Interviewer: What is the target, and where does the binder sit?

Designer: It is an anti-sigma regulatory factor, a Ser/Thr protein kinase from Geodermatophilaceae. The binder, an antibody Fv, is modelled against a set of its strands and the neighboring loops. Every structure and every change in binding here comes from computational prediction, with no laboratory measurement.

Interviewer: The target sequence is: MALWQPAPSPSGFRELWCQELHSLAELAKLRARLRASLTGSATVIHPEREHWSERVVLIADELASNALRHGGAPVAAALGHAGSQRLLAVSDSSMEVPPMPAQGRDPGLGGFGLYLVADLSSSHGWYRERGTKTVWAVIDADD

The starting design is: VH: QVQLVQSGAEVKKPGASVKVSCKAFGYDFTAYRMHWVRQAPGQGLEWVGWILAGNGDTNYAQKFQGRVTMTRDTSISTAYMELSRLRSDDTAVYYCARMTVIDYSLDIWGQGTMVTVSS VL: DIQMTQSPSSVSASVGDRVTIACRASESISNYLNWYQQRPGKAPQLLIYAASYLESGVPSRFSGSGSGTDFTLTINSLQPEDFATYYCQQSYSDDSTFGGGTKLEIK

Numbering runs sequentially along each chain, with binder residues marked VH or VL. The first round pairs D28T and R33F in VH CDR-H1. How does it fare?

Designer: It ranks far worse than the start, which remains the running best. VH Asp28 lies against target Gln19 and Glu20 and hydrogen-bonds to the Glu20 backbone, while VH Arg33 has no consistent partner. The variant has no reliable placement on the target, and neither mutation can be blamed individually.

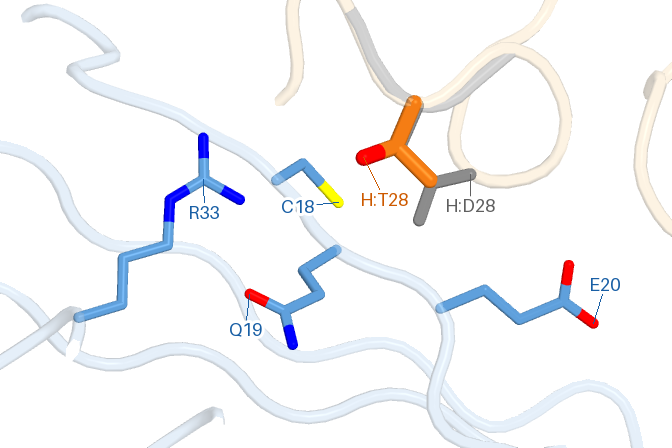
VH D28T near target Cys18, Gln19 and Glu20, with the old side chain gray, the new one orange and target residues blue. Here and below, any dashes link polar atoms that lie close in one sampled model; the text counts only contacts that most of the models share.

Interviewer: What about VH D103R, in CDR-H3?

Designer: It is predicted to impair binding severely. VH Asp103 rests against target Arg14, forms a salt bridge with it and hydrogen-bonds to the backbone of target Glu15. The variant's pose is uncertain, but reversing the charge would plausibly turn attraction to Arg14 into repulsion.

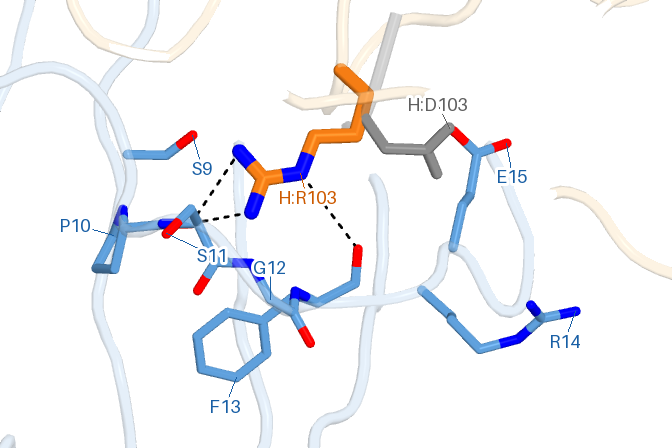
VH D103R with target Phe13, Arg14 and Glu15.

Interviewer: And next door, VH Y104D?

Designer: That ranks far worse. VH Tyr104 hydrogen-bonds to target Tyr127 and Glu129, and no dependable complex emerges with aspartate. The shorter side chain may fail to reach those partners, and it would bring negative charge toward an acidic residue.

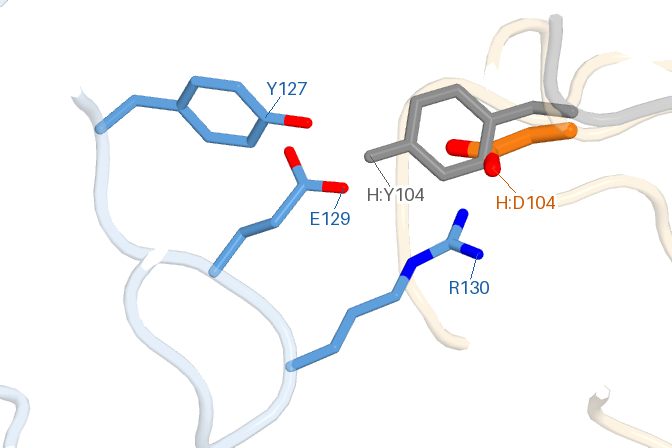
VH Y104D with target Tyr127, Glu129 and Arg130.

Interviewer: How does Y49Q do, in the VL framework?

Designer: It is expected to hurt badly. VL Tyr49 lies against target Arg14, so even a framework residue contributes to this interface. The new contacts cannot be trusted, but glutamine probably lacks the broad, flat surface that an aromatic ring offers an arginine.

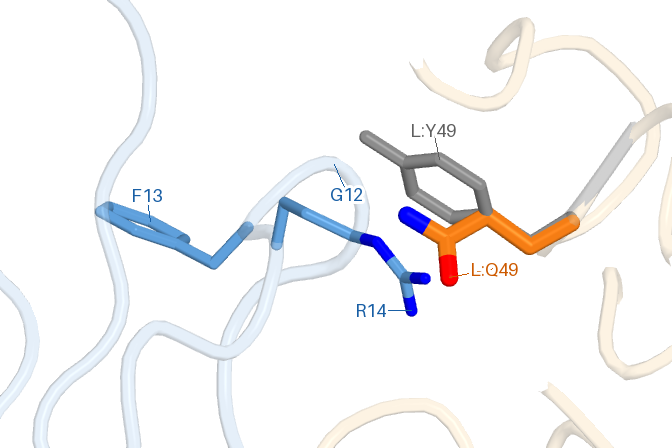
VL Y49Q beside target Gly12, Phe13 and Arg14.

Interviewer: What happens with VH I102W in CDR-H3 plus VL E55D in CDR-L2?

Designer: The pair ranks far worse, with no settled pose. VH Ile102 nestles among target Phe13, Glu15, Ala78, Leu79 and Leu87, and VL Glu55 forms a salt bridge with target Arg14. Tryptophan may be too bulky for that largely hydrophobic patch, or aspartate too short for the bridge. This round cannot separate the two.

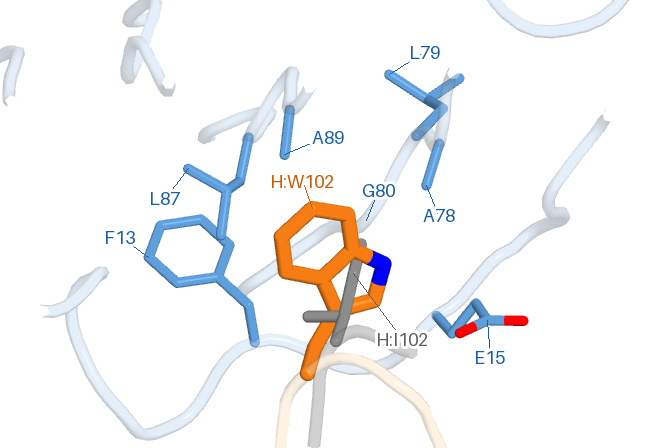
VH I102W among target Phe13, Glu15, Ala78, Leu79 and Leu87.

Interviewer: And VL Y49K in the framework, with VL S91E in CDR-L3?

Designer: Together they are predicted to impair binding greatly. VL Ser91 has no stable target contact to lose, whereas lysine would replace the ring beside target Arg14 with another positive charge. Repulsion is a reasonable guess, though the complex is too uncertain to show it and the added glutamate may also matter.

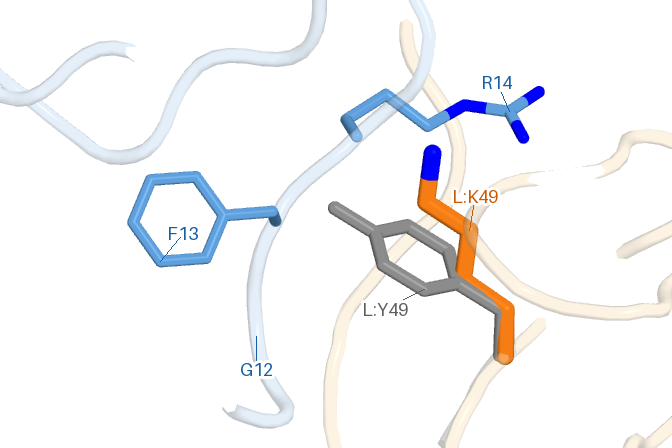
VL Y49K beside target Gly12, Phe13 and Arg14.

Interviewer: Back in CDR-H1, what does VH D28Y do?

Designer: It ranks about the same, so the start stays the running best. Tyrosine still lies against target Gln19 and Glu20, removes the like-charge pairing with Glu20, and trades the backbone hydrogen bond for one to target Lys29. However, VH Ala31 loses contact with target Cys18 and Gln19, and VH Asn55 with target Pro74. Gains and losses may cancel.

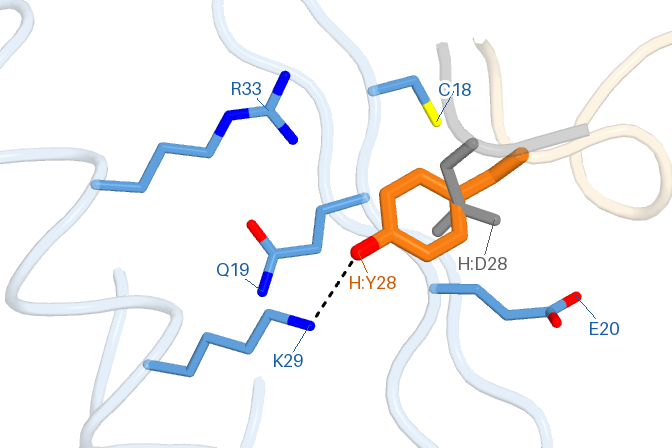
VH D28Y with target Gln19, Glu20 and Lys29.

Interviewer: The next round combines VH G54Y in CDR-H2 and VL Y53K in CDR-L2. What is the outcome?

Designer: It is expected to hurt considerably. VH Gly54 only grazes target Glu20, whereas tyrosine reaches target Pro74 and Thr132. The lysine keeps little of VL Tyr53's contact with target Gly12. The binder also shifts, separating VH Asp28 and Ala31 from target Gln19 and VH Asn55 from Pro74. The new packing seems a poor exchange for the original fit.

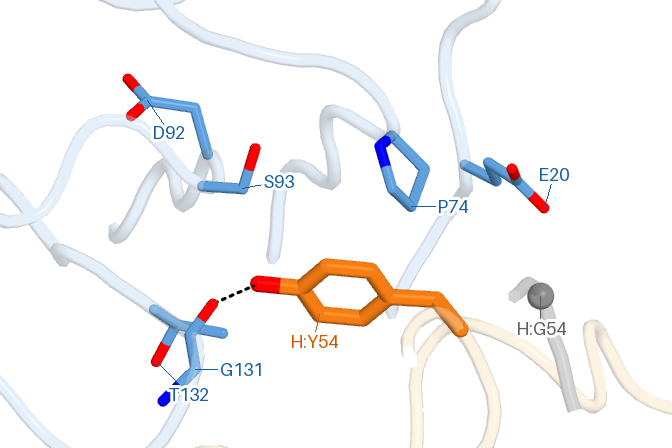
VH G54Y with target Glu20, Pro74 and Thr132.

Interviewer: What about VL D94F, in CDR-L3?

Designer: Predicted binding is essentially unchanged, and the mutation is not kept. VL Asp94 forms a salt bridge with target Arg130, while phenylalanine leans on target Glu129 and Arg130. VH Asp103 also ends up near the like charge of target Glu15. The added packing appears to roughly offset these electrostatic costs.

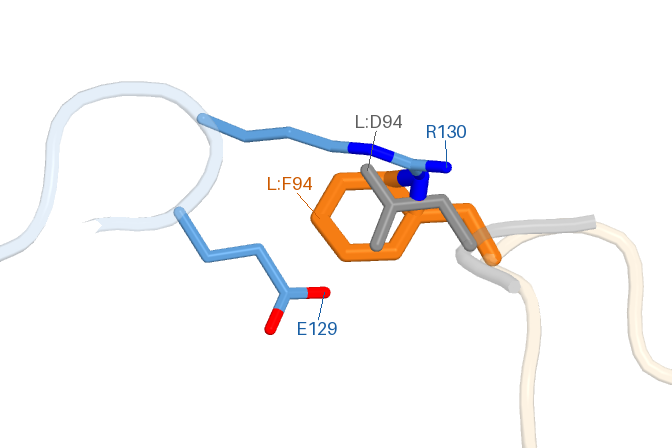
VL D94F with target Glu129 and Arg130.

Interviewer: How do VH G54E in CDR-H2 and VH S105Q in CDR-H3 fare together?

Designer: They rank far worse. The glutamate touches target Glu20 and Pro74, putting two acids close together. VH Ser105's hydrogen bond to target Arg14 disappears, with glutamine merely brushing target Phe13. Some contacts form elsewhere, but losses include VH Asp103's packing against Arg14 and VH Ile102's against target Leu79. Both repulsion and a disturbed CDR-H3 could contribute.

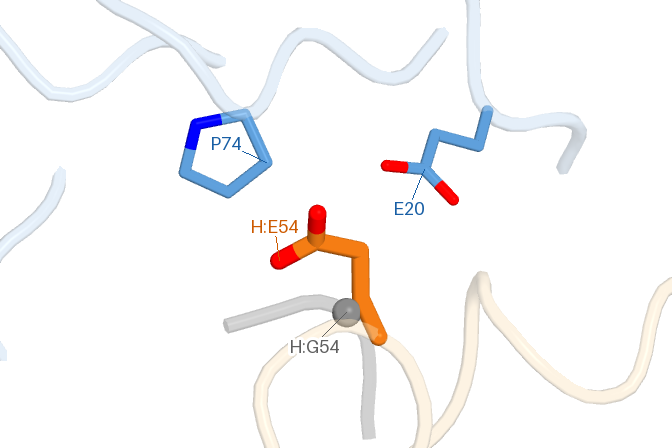
VH G54E with target Glu20 and Pro74.

Interviewer: And VH Y32W in CDR-H1, alongside VL N31F in CDR-L1?

Designer: That combination is predicted to impair binding sharply. VH Tyr32 sits against target Glu15 and Cys18, hydrogen-bonding to the former and to the latter's backbone. VL Asn31 hydrogen-bonds to target Ser11. Both replacements add bulk and remove the original polar groups, but without a credible pose the cause stays open.

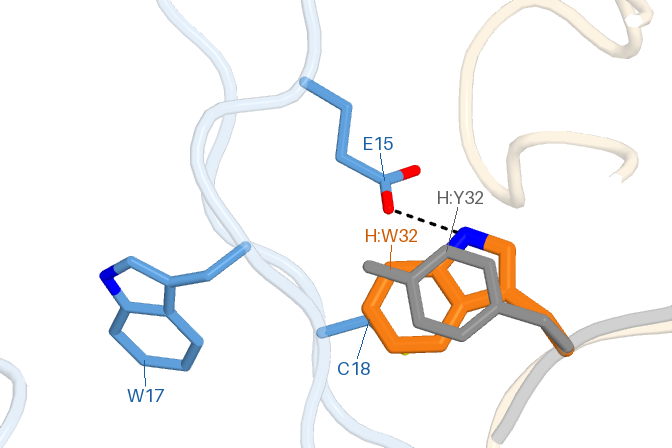
VH Y32W with target Glu15, Trp17 and Cys18.

Interviewer: What does VH Y104K do in CDR-H3?

Designer: It is predicted to improve binding and becomes the running best. Where tyrosine hydrogen-bonds to target Tyr127 and Glu129, lysine makes a salt bridge with Glu129. VH Val101 also gains contact with target Ala78, although VH Asp103 comes near the acidic target Glu15. With lysine ahead of tyrosine and aspartate far behind, charge complementarity is the likely explanation.

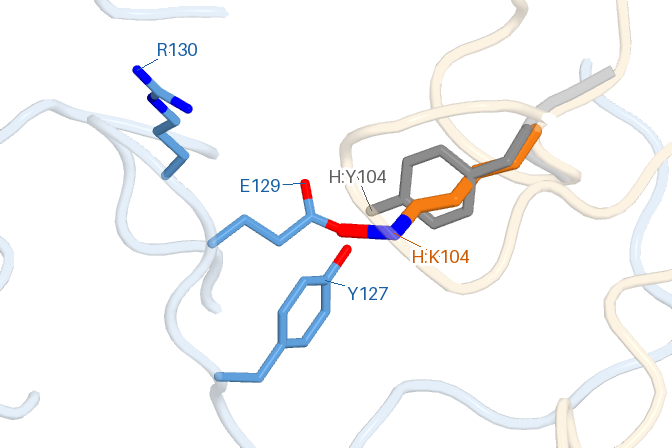
VH Y104K with target Tyr127, Glu129 and Arg130.

Interviewer: With that carried forward, what about VH G54R in CDR-H2 and VH I102R in CDR-H3?

Designer: They rank far worse, and the binder's position becomes unclear. VH Gly54 has only a glancing contact with target Glu20, but VH Ile102 occupies the hydrophobic patch around target Phe13 and Leu87. Burying a charge there would probably be costly, though replacing the glycine could carry its own penalty.

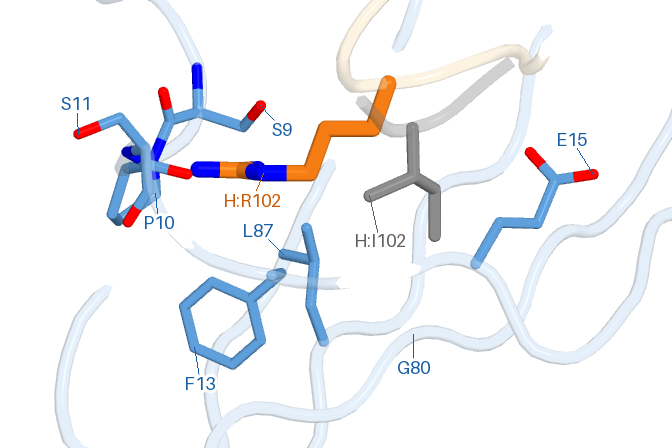
VH I102R with target Phe13, Glu15 and Leu87.

Interviewer: How about VH Y32V in CDR-H1 with the framework mutation VL Y49Q?

Designer: The pair is expected to hurt greatly. Valine loses VH Tyr32's hydrogen bonds and scarcely reaches target Cys18. The glutamine hydrogen-bonds to the backbone of target Phe13 instead of resting against target Arg14, and VH Ala31 and Asp103 lose packing too. Since VL Y49Q alone ranks far worse on the starting design, the valine's share is unknown.

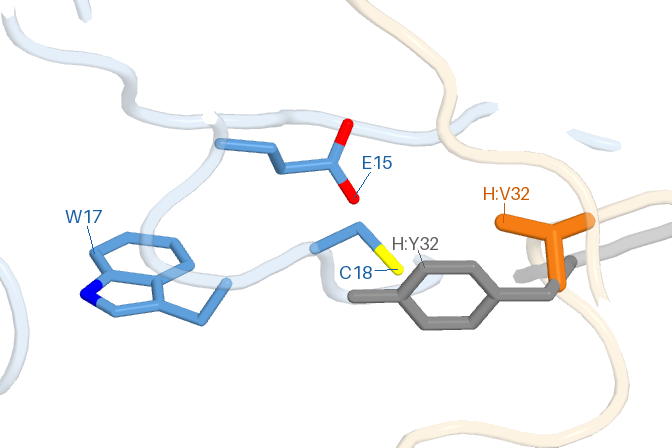
VH Y32V with target Glu15, Trp17 and Cys18.

Interviewer: What comes of T30S and R33F together in VH CDR-H1?

Designer: They rank better, and both join VH Y104K in the running best. Serine gives up VH Thr30's hydrogen bond to target Glu20. VH Arg33, which in this background hydrogen-bonds to the backbone of target Arg130, gives way to a ring lying against that residue. VH Trp50 and Met99 also close around Arg130 as VH Asn59 lets go, and VH Leu52 meets target Pro74.

Fuller packing around Arg130 may explain the gain, but neither mutation is isolated. VH R33F also appears in the first round, so its partner mutation or background evidently matters.

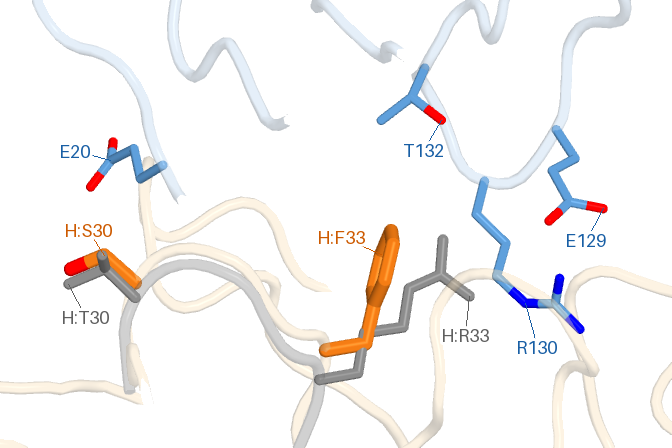
VH R33F and T30S with target Glu20, Glu129, Arg130 and Thr132.

Interviewer: In the same loop, what about VH Y32F?

Designer: It is predicted to impair binding heavily. Phenylalanine still lies against target Cys18, but loses the packing against target Glu15 and the hydrogen bonds to both residues. VH Asn55 gains a hydrogen bond to target Ser93, apparently without compensating. Only a hydroxyl is removed, which suggests that this position depends on tyrosine's polar tip.

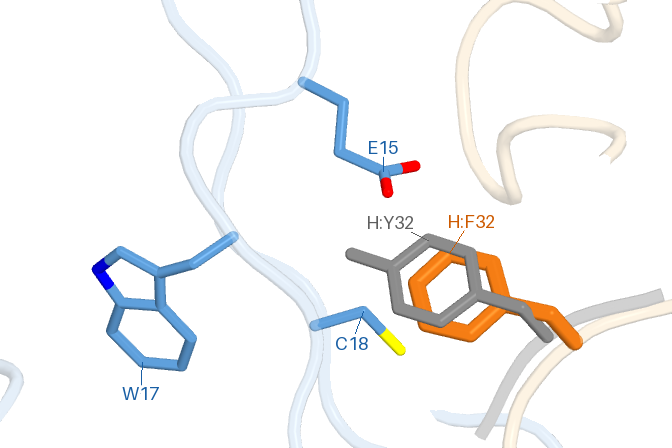
VH Y32F with target Glu15, Trp17 and Cys18.

Interviewer: And VH N55W in CDR-H2 with VH I102H in CDR-H3?

Designer: That round ranks far worse and yields no trustworthy arrangement. VH Asn55 sits against target Pro74, where tryptophan might crowd the interface. Histidine is flatter and more polar than isoleucine and may suit the target's hydrophobic patch poorly. Either could be responsible.

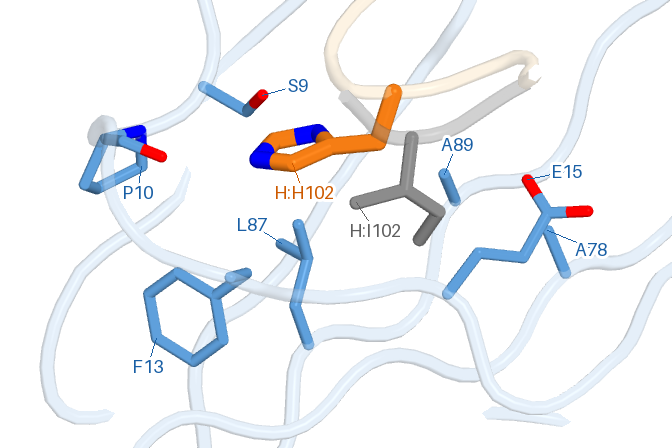
VH I102H with target Phe13, Glu15, Ala78 and Leu87.

Interviewer: Which design comes out best overall?

Designer: The one carrying VH T30S, R33F and Y104K. It ranks far better than the start, and its interface is predicted with confidence.

Its sequence is: VH: QVQLVQSGAEVKKPGASVKVSCKAFGYDFSAYFMHWVRQAPGQGLEWVGWILAGNGDTNYAQKFQGRVTMTRDTSISTAYMELSRLRSDDTAVYYCARMTVIDKSLDIWGQGTMVTVSS VL: DIQMTQSPSSVSASVGDRVTIACRASESISNYLNWYQQRPGKAPQLLIYAASYLESGVPSRFSGSGSGTDFTLTINSLQPEDFATYYCQQSYSDDSTFGGGTKLEIK

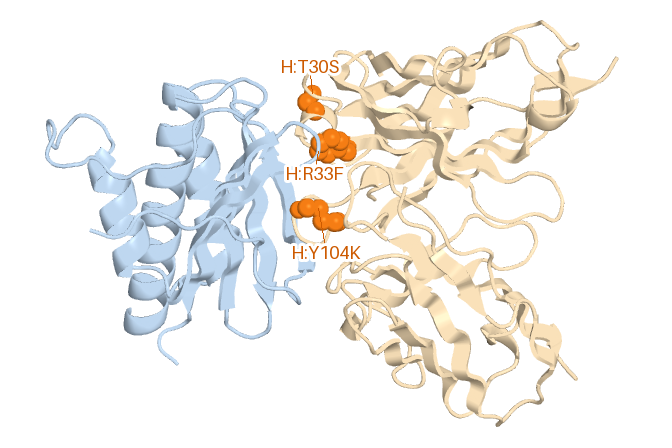
The whole final complex, with the target pale blue, the binder pale orange and side chains that differ from the start as orange spheres.

Interviewer: So what does this target want from a binder?

Designer: The predictions favor matched charges in CDR-H3: an acid at VH 103 for target Arg14, and lysine at VH 104 for target Glu129. In the final model that lysine also hydrogen-bonds to target Tyr127. Arg14 is further held by the ring of VL Tyr49 and by salt bridges from VH Asp107 and VL Glu55.

They also favor tyrosine at VH 32, hydrogen-bonding to target Glu15 and the Cys18 backbone. Isoleucine at VH 102 appears to suit the hydrophobic patch, and VH Phe33, Trp50 and Met99 supply packing around target Arg130, although the evidence at both sites comes from paired mutations. VH 28 tolerates tyrosine and VL 94 phenylalanine, without clear gain.

The predictions argue against a positive charge at VH 103, an acid at VH 104, and losing either the VH Tyr32 hydroxyl or the VL Tyr49 ring. More tentatively, they disfavor bulkier or polar residues at VH 102 and large side chains in place of VH Gly54.